A surface of mixed charge is a difficult one to bind, because every charged group buried there gives up water and needs a suitable partner in return. This site, on a PadR N-terminal domain-containing transcription regulator from Cytophagales, posed that problem to an antibody Fv. It combined a helical face of aliphatic and acidic residues, strands bearing both charges, and a loop rich in glycine.

Target sequence: MKKLKLGAFEELVLLTTGVLQDNAYGVTIKLELEEQLNKSISLGALYSALQRLEEKGWVNSRIGGITEKQGGRRKQYFDITKEGMSILDEVRAMRNSLFDRLPQAKINLIKP

Starting Fv: VH: QVQLQESGPGLVKPSETLSLTCTVSGFSARKFAIHWVRQAPGKGLEWLGVIEPDRSTYYNTPFTSRLTISVDTSKNQFSLKLSSVTAADTAVYYCARELVDSLDHWGQGTLVTVSS VL: EIVLTQSPDFQSVTPKEKVTITCRASQSVGTSLHWYQQKPDQSPKLLIKHASELESGIPSRFSGSGSGTDFTLTINSLEAEDAATYYCQQSEDYPLTFGQGTKLEIK

In silico complex, binder last:
């Protein structure tokens, strides 16, 4: 696993960016995450995660034109890359492999 | 299929409030920014304003005191209210969806005439 | 506010000819410039986004180019159905603005 530590929050941000497809920008990513998590998300934490994901090559960002403004009218859109999709799939497969090895007796602890 | 449809009264008296609804389908009103644009007969396109998914609004300068854009996400409906109208507000009014900075789908438009 | 000036205002064109419409911005808009087609009694339709990206479903005879302040919409081999008014629009800064429009008619 050479993802350089995909954190739990980073994974959620990356998944959300992929789910939103062409419509992924700060406002929409934040709102989607808040809906899924049922709690408020800091814009600062979101942009920090997106910046780290971009540095790792897992998202690309796009700003129209030569101006690099953010917020308001000018939106910075994010697209998940092939590498980003690959790391999501790898992490999911690893988690599923471990979950599938859980003893049935332990799984039954959460049944009524 | 992405669709937008404007509706409202075709005739509004001077000094009253113009009130329009944009009903959307094929996408969630919660997740997309919606713009309002108008076109006076025989004239060009004039941007009125936008409402973002977080309910933030931005209005064109001449309209900041008269224009209100809102959304009811449970009804998939956007609303425009323009107060104190005059004959200069006679136009076809459009709602349009924003995707990646461009207006990729437009409603059919609804003509509003301001007349006594 | 960013003013967009289109040229020409009006053009009468023979089918199969190449048509060029220009849009000049009063200040740089980068590539945040989009083109719309409006046929009589219809709503505008997105043709070109981000200066040069063809919208899905738009015929390949349409193309766009430019960045900064000078932009061009080109129709390579005009069809009769292309008779319409064409608008450029910038999304670089509020308020969003449109050019005054270019009306194309078929001879």
């Amino acid at each position: 696993m050479k993802k350089l530590k995909l954190g739990a929050f980073e994974e959620l941000v990356l998944l959300t960016t992929g789910v939103l497809q062409d419509n992924a920008y700060g406002v929409t990513i934040k709102l989607e995450l808040e809906e899924q998590l049922n709690k408020s998300i800091s814009l600062g934490a979101l942009y920090s995660a997106l910046q780290r994901l971009e540095e790792k090559g897992w998202v690309n960002s796009r700003i129209g034109g030569i101006t690099e403004k953010q917020g308001g009218r000018r939106k910075q859109y994010f697209d998940i890359t092939k590498e980003g999709m690959s790391i999501l799939d790898e992490v999911r497969a690893m988690r599923n492999s471990l979950f599938d090895r859980l003893p049935q007796a332990k799984i039954n602890l959460i049944k009524p | 299929q992405v669709q937008l449809q404007e509706s409202g009264p075709g005739l509004v008296k001077p000094s009253e409030t113009l009130s329009l609804t944009c009903t959307v389908s094929g996408f969630s009103a919660r997740k997309f920014a919606i713009h309002w644009v108008r076109q006076a007969p025989g004239k060009g396109l004039e941007w009125l304003g936008v409402i973002e998914p977080d309910r933030s609004t931005y209005y064109n300068t001449p309209f900041t005191s008269r224009l209100t854009i809102s959304v009811d996400t449970s009804k998939n409906q956007f609303s425009l209210k323009l107060s104190s109208v005059t004959a200069a507000d006679t136009a076809v009014y459009y709602c349009a969806r924003e995707l990646v900075d461009s207006l990729d789908h437009w409603g059919q438009g609804t003509l509003v005439t301001v007349s006594s | 506010e960013i003013v967009l000036t289109q040229s020409p205002d009006f053009q009468s064109v023979t089918p199969k000819e190449k048509v060029t419409i220009t849009c000049r911005a009063s200040q740089s808009v980068g590539t945040s410039l989009h083109w719309y087609q409006q046929k009589p009694d219809q709503s505008p339709k997105l043709l070109i986004k981000h200066a040069s990206e063809l919208e899905s479903g738009i015929p390949s005879r349409f193309s766009g180019s430019g960045s900064g302040t000078d932009f061009t919409l080109t129709i390579n081999s005009l069809e009769a159905e292309d008779a319409a008014t064409y608008y450029c629009q910038q999304s670089e800064d509020y308020p969003l603005t449109f050019g005054q429009g270019t009306k194309l008619e078929i001879k």

Nothing here was measured: the complexes were computer models, and effects on binding were predicted by assessing their interfaces. Numbering is sequential along each chain, not by an antibody scheme. Antibody residues are marked heavy or light, and all others belong to the target.

## Mutant 1: heavy 53 and 98, light 93

Heavy P53M and E98F with light D93W ranked worse than the starting Fv, which remained the parent sequence. The mutant could not be placed reliably on the target, so its contacts were unknown. In the parent, heavy Pro53 lay against Val27, heavy Glu98 formed a salt bridge with Lys75, and light Asp93 grazed Lys69 and Arg73. Removing a partner of Lys75 was a plausible cost, but that substitution was not tested alone.

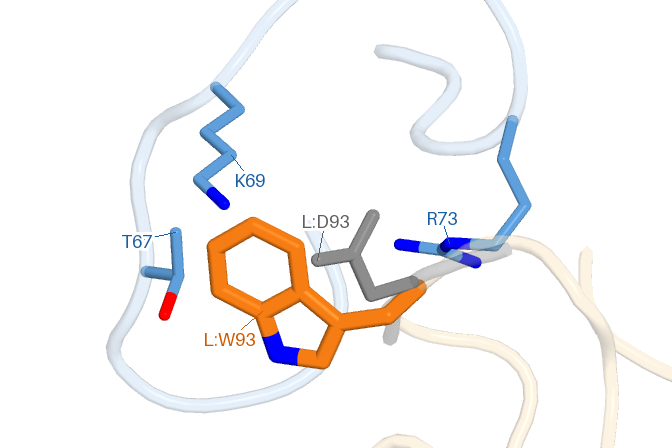
Light D93W, laid onto the parent's pose near Thr67, Lys69 and Arg73, with the old side chain gray, the new one orange and target residues blue. Each close-up shows one of several predicted models, with close polar atoms joined by dashes; only those that persist from model to model count as bonds in the text.

## Mutant 2: heavy 54 and 101, light 91

Heavy D54S and D101N with light S91R left predicted affinity about level and were not kept. Heavy Ser54 gave up most of the aspartate's contact with Val27, while heavy Asn101 turned a glancing approach to Lys75 into a hydrogen bond with its backbone. Light Arg91, like the serine, hydrogen-bonded to Arg73, but it brought positive charge close to Lys75. The gains and losses may have cancelled.

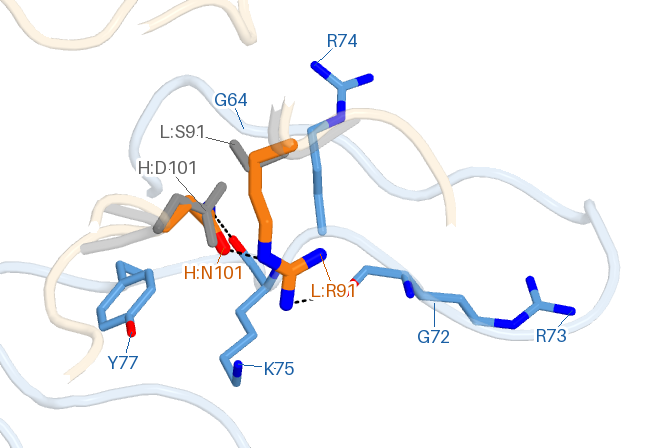
Heavy D101N and light S91R with Arg73, Lys75 and Tyr77.

## Mutant 3: heavy 30, light 92

The predicted effect of heavy R30P with light E92K was neutral, and the parent sequence stood. Proline removed the faint contact of heavy Arg30 with Glu35. Light Glu92 had hydrogen-bonded to Thr67, whereas lysine only brushed Arg73. Neither original contact appeared essential.

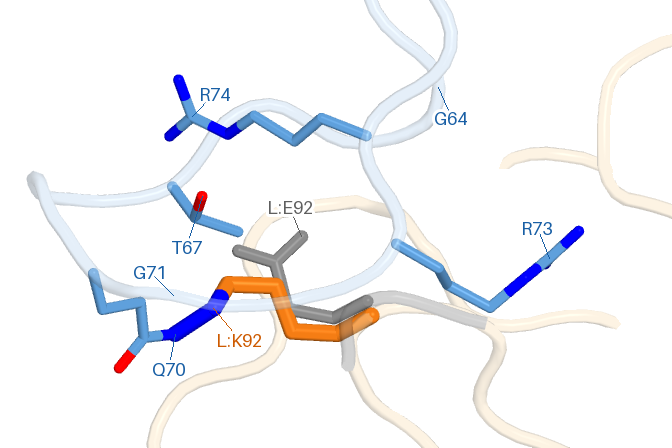
Light E92K near Thr67, Arg73 and Arg74.

## Mutant 4: light 28

Light S28D ranked about the same as the parent sequence and was dropped. Neither serine nor aspartate at this CDR-L1 position made lasting contact with the target, so the added charge had no evident partner.

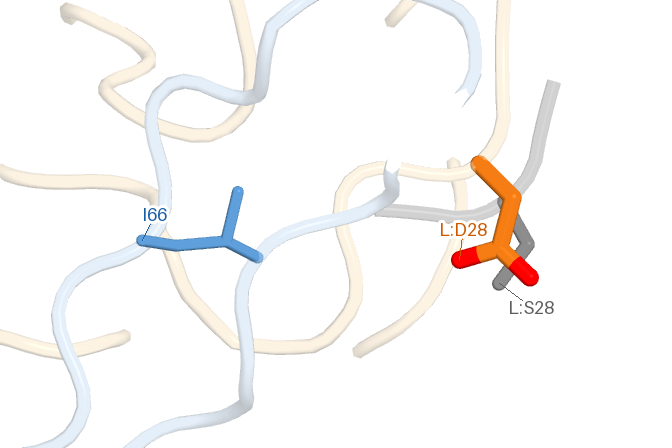
Light S28D, shown with Ile66.

## Mutant 5: heavy 31 and 54, light 31

With heavy K31Y and D54N and light T31D, predicted affinity hardly moved, and none was retained. Heavy Tyr31 kept the backbone hydrogen bond to Asn23 and exchanged the lysine's salt bridge to Glu32 for a hydrogen bond, lying against that residue and target Leu31. This may have been an even trade. Heavy Asn54 met Val27 as the aspartate had, and light Asp31 lost the threonine's marginal contact with Gly64 through Ile66.

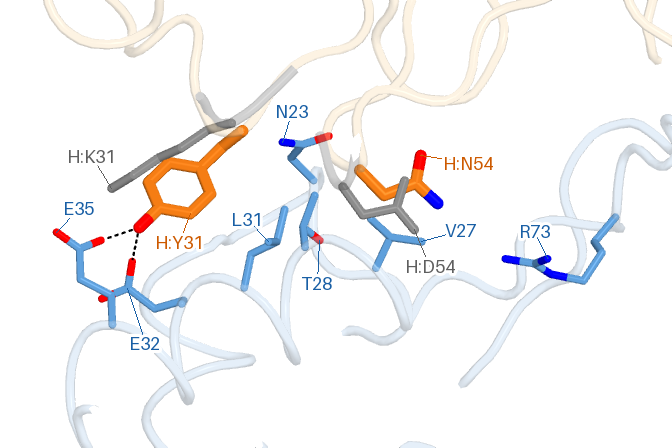
Heavy K31Y and D54N with target Asn23, Val27, Leu31 and Glu32.

## Mutant 6: light 92

Light E92R made no appreciable difference to predicted affinity and was set aside. Arginine lost the glutamate's hydrogen bond to Thr67 and merely skimmed Gly65, Ile66 and Thr67. As with lysine earlier, the reversal was tolerated, suggesting that charge mattered little here.

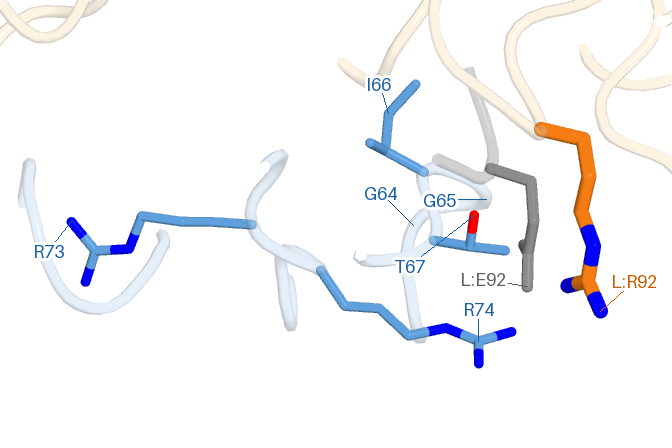
Light E92R beside Gly65, Ile66 and Thr67.

## Mutant 7: heavy 100

Heavy V100R was expected to enhance affinity, and the mutant became the parent sequence. Valine at this CDR-H3 position had rested against Asp22 and Tyr77, with a backbone hydrogen bond to the latter. Arginine lost that bond but kept the packing and added salt bridges to Asp22 and Asp79. Its long reach and broad guanidinium group seemed to suit these carboxylates well enough to outweigh the nearby positive charge of Arg62. Heavy Asp101 also gained a hydrogen bond to Tyr77, and heavy Lys31 a salt bridge to Glu35.

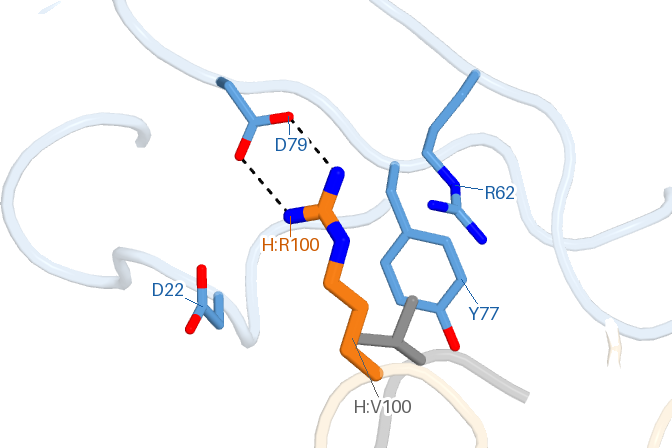
Heavy V100R among Asp22, Arg62, Tyr77 and Asp79.

## Mutant 8: heavy 53, light 91

Heavy P53L with light S91N had a negative predicted effect and was discarded. Heavy Leu53 pressed against Tyr25 and Val27, which proline only grazed in this parent, while light Asn91 stayed as loosely associated with Gly65 and Ile66 as serine had. Although the light chain gained contacts elsewhere, heavy Glu52 lost its hydrogen bond to Tyr25 and heavy Asp54 left Val27. The rigid proline may have helped position its CDR-H2 neighbors.

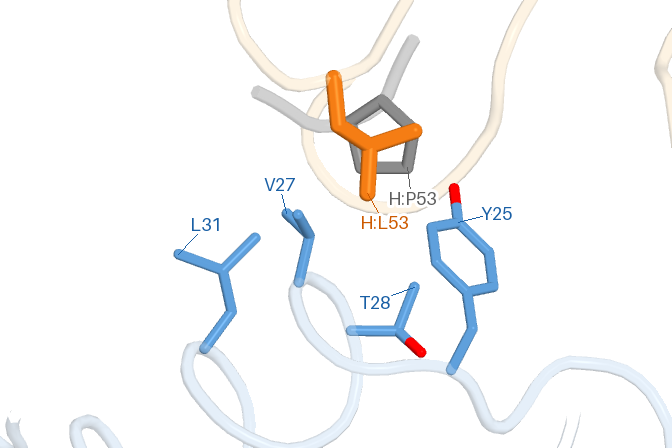
Heavy P53L with target Tyr25, Val27, Thr28 and Leu31.

## Mutant 9: heavy 30 and 31, light 53

When heavy R30W and K31L were combined with light E53T, predicted affinity rose, and all three entered the parent sequence. CDR-H1 gave up its salt bridges to Glu32 and Glu35. Instead, heavy Trp30 lay across target Leu31, Glu32 and Glu35, and heavy Leu31 settled against Thr28 while keeping the backbone bond to Asn23.

Exposed salt bridges often yield little because water competes for both partners, so covering this helix with nonpolar side chains may have been worth more. Light residue 53 had no persistent contact before or after, but the substitutions were not tested separately.

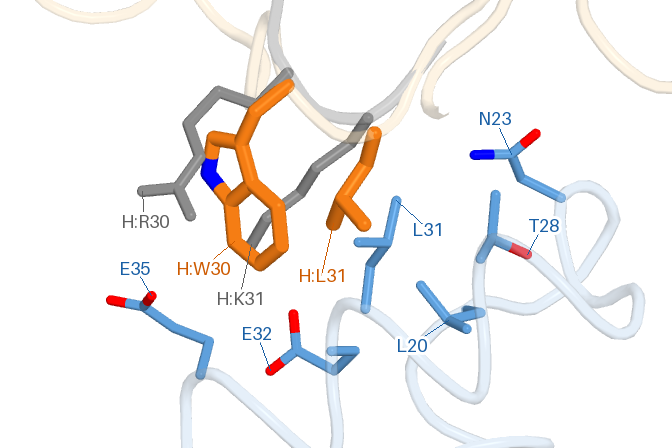
Heavy R30W and K31L with target Asn23, Thr28, Leu31, Glu32 and Glu35.

## Mutant 10: heavy 33

Heavy A33V lowered predicted affinity and was not kept. Alanine had just reached Lys75, and valine added only a slight touch on Tyr25. Meanwhile heavy Arg100 lost its salt bridge to Asp22, heavy Asp54 its contact with Val27, and light Glu92 its contact with Gly65. The branched side chain may have shifted how the Fv sat.

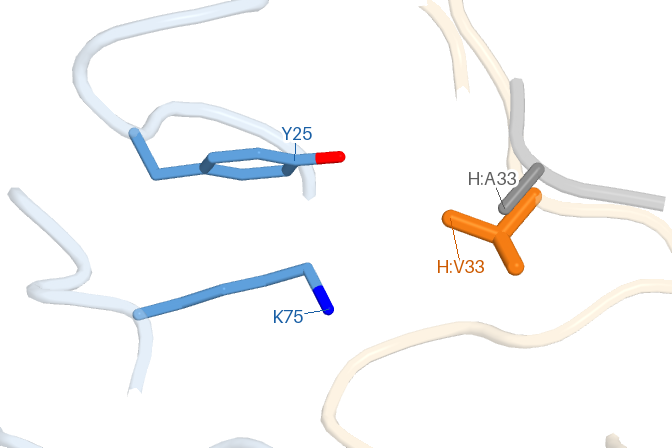
Heavy A33V near Tyr25 and Lys75.

## Mutant 11: heavy 100

For heavy R100S, predicted affinity was lower, so arginine stayed. Serine hydrogen-bonded to Arg62 but replaced neither the salt bridges to Asp22 and Asp79 nor the packing against Tyr77. Together with the earlier comparison against valine, this argued for a long, positively charged side chain here.

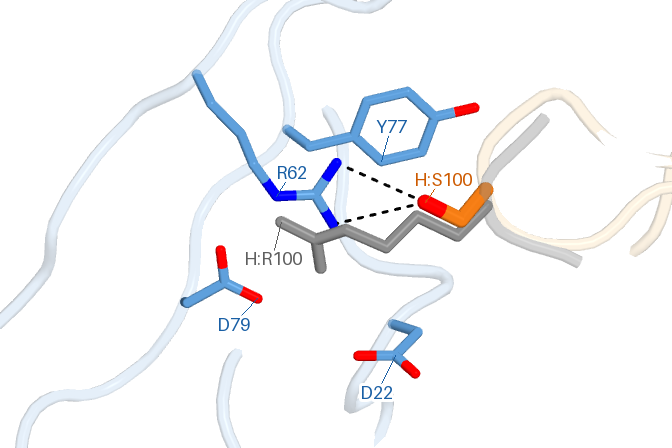
Heavy R100S among Asp22, Arg62, Tyr77 and Asp79.

## Mutant 12: heavy 30, 31 and 100

Heavy W30R, L31Y and R100K together ranked far worse and were rejected. Heavy Arg30 recovered the Glu35 salt bridge at the expense of tryptophan's broad cover of the helix, and heavy Tyr31 contacted target Leu31 and Glu32 in place of Thr28. Heavy Lys100 preserved arginine's salt bridges and its contact with Tyr77. That pointed toward CDR-H1 as the source of the loss, although similar contacts did not establish that lysine was as good as arginine.

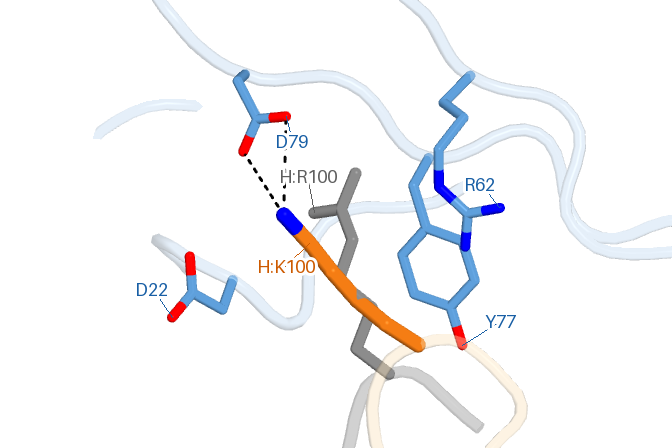
Heavy R100K with Asp22, Arg62, Tyr77 and Asp79.

## Mutant 13: heavy 31, light 94

With heavy L31Y and light Y94V, predicted affinity fell, leaving the parent sequence in place. Heavy Tyr31 again exchanged Thr28 for target Leu31 and Glu32, and heavy Trp30 lost contact with Glu32 and Glu35. Since tyrosine had been tolerated beside arginine in mutant 5, the rings may have competed here for the same surface. Light Val94 could also have been responsible: it still touched Arg73 but lacked tyrosine's hydrogen bond to it and the contacts with Gly71 and Gly72.

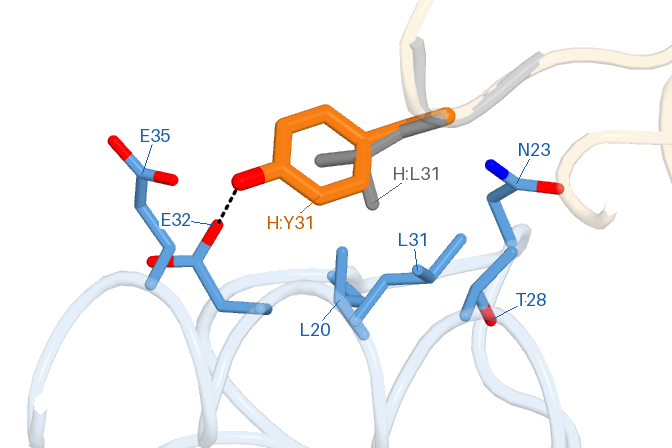
Heavy L31Y with target Asn23, Thr28, Leu31 and Glu32.

## Mutant 14: light 93

Light D93Y was predicted to leave affinity essentially unchanged and was not adopted. Aspartate had rested against Lys69, whereas tyrosine lay against Thr67 and Gln70. The larger side chain apparently exchanged one patch of the loop for another of similar value.

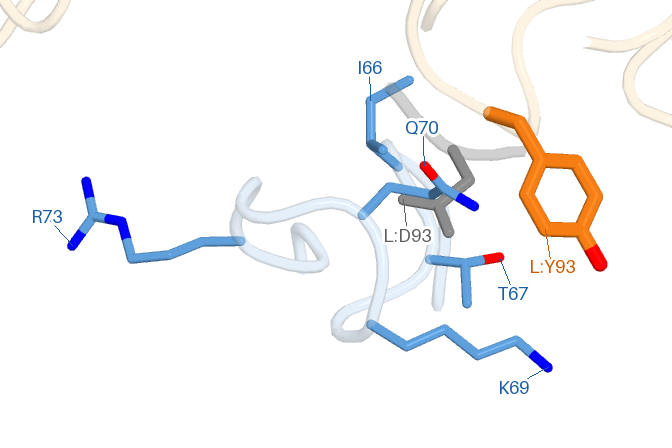
Light D93Y beside Thr67, Lys69 and Gln70.

## Mutant 15: light 92 and 96

Light E92V with L96W ranked level with the parent sequence, which was retained. Light Val92 kept contact with Ile66 but lost the glutamate's hydrogen bonds to the backbone of Ile66 and Thr67. Light Trp96 did not maintain leucine's contact with Arg73. The contacts did not explain why these losses cost so little.

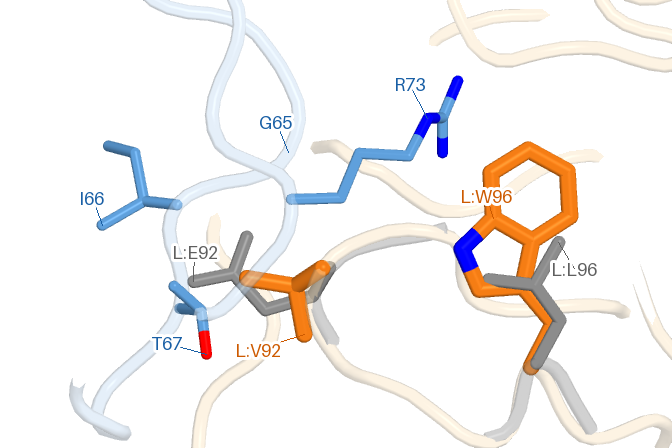
Light E92V and L96W with Gly65, Ile66, Thr67 and Arg73.

## Mutant 16: light 91 and 93

The predicted effect of light S91Y with D93E was positive, and both were carried forward. Light Ser91 had offered a backbone hydrogen bond to Arg73. Tyrosine instead lay against Gly65 and Ile66 and hydrogen-bonded to Lys75, a plausible fit because glycine leaves the backbone open to a flat ring. Light Glu93 moved from Lys69 to Thr67 and Gln70. A similar move had been neutral in mutant 14, suggesting, without proving, that light Tyr91 mattered more. Heavy Ser56 and heavy Asp101 also gained hydrogen bonds, to Arg73 and the Gly65 backbone respectively.

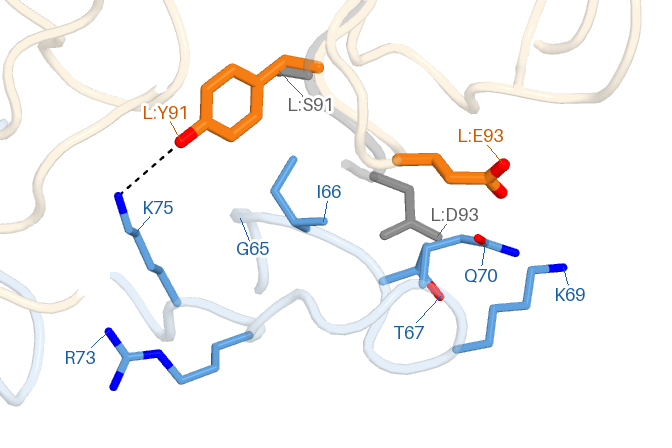
Light S91Y and D93E with Gly65, Ile66, Thr67, Gln70 and Lys75.

## What the predictions favored

Mutant 16 was the best design overall, carrying heavy R30W, K31L and V100R and light E53T, S91Y and D93E. It ranked far better than the starting Fv, and its interface was modelled with confidence.

Final Fv: VH: QVQLQESGPGLVKPSETLSLTCTVSGFSAWLFAIHWVRQAPGKGLEWLGVIEPDRSTYYNTPFTSRLTISVDTSKNQFSLKLSSVTAADTAVYYCARELRDSLDHWGQGTLVTVSS VL: EIVLTQSPDFQSVTPKEKVTITCRASQSVGTSLHWYQQKPDQSPKLLIKHASTLESGIPSRFSGSGSGTDFTLTINSLEAEDAATYYCQQYEEYPLTFGQGTKLEIK

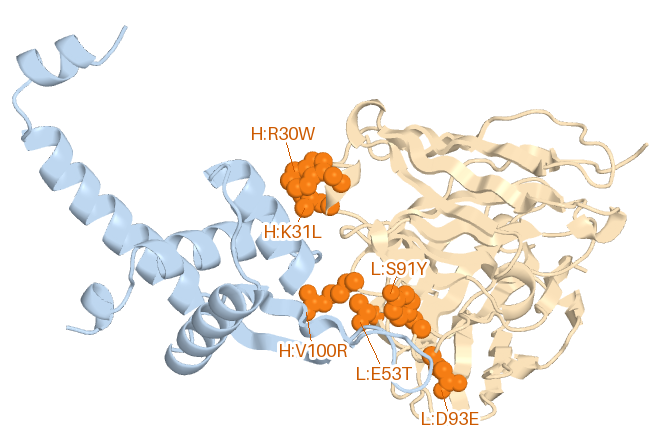
The final complex, with the target pale blue, the Fv pale orange and side chains that differ from the start as orange spheres.

The clearest preference was for arginine at heavy 100, bridging Asp22 and Asp79 beside Tyr77. On the helix, the predictions favored a broad aromatic at heavy 30 next to an aliphatic residue at heavy 31, despite the nearby glutamates. At the glycine-rich loop they favored tyrosine at light 91, accompanied by glutamate at light 93. These helix and loop preferences rested on combined substitutions. The target's basic residues had acidic partners in the final model, with heavy Glu52 and heavy Glu98 on Lys75 and heavy Asp54 on Arg73.

The predictions disfavored a short, uncharged side chain at heavy 100 and the extra bulk of valine at heavy 33. Less directly, they argued against tyrosine at heavy 31 beside the tryptophan, and against replacing heavy Pro53, heavy Glu98 or light Tyr94. Light 28 and 92 tolerated changes of charge without benefit. Overall, they favored a binder that paired with the target's clustered aspartates, covered its helix with nonpolar side chains and laid aromatic rings along its loop.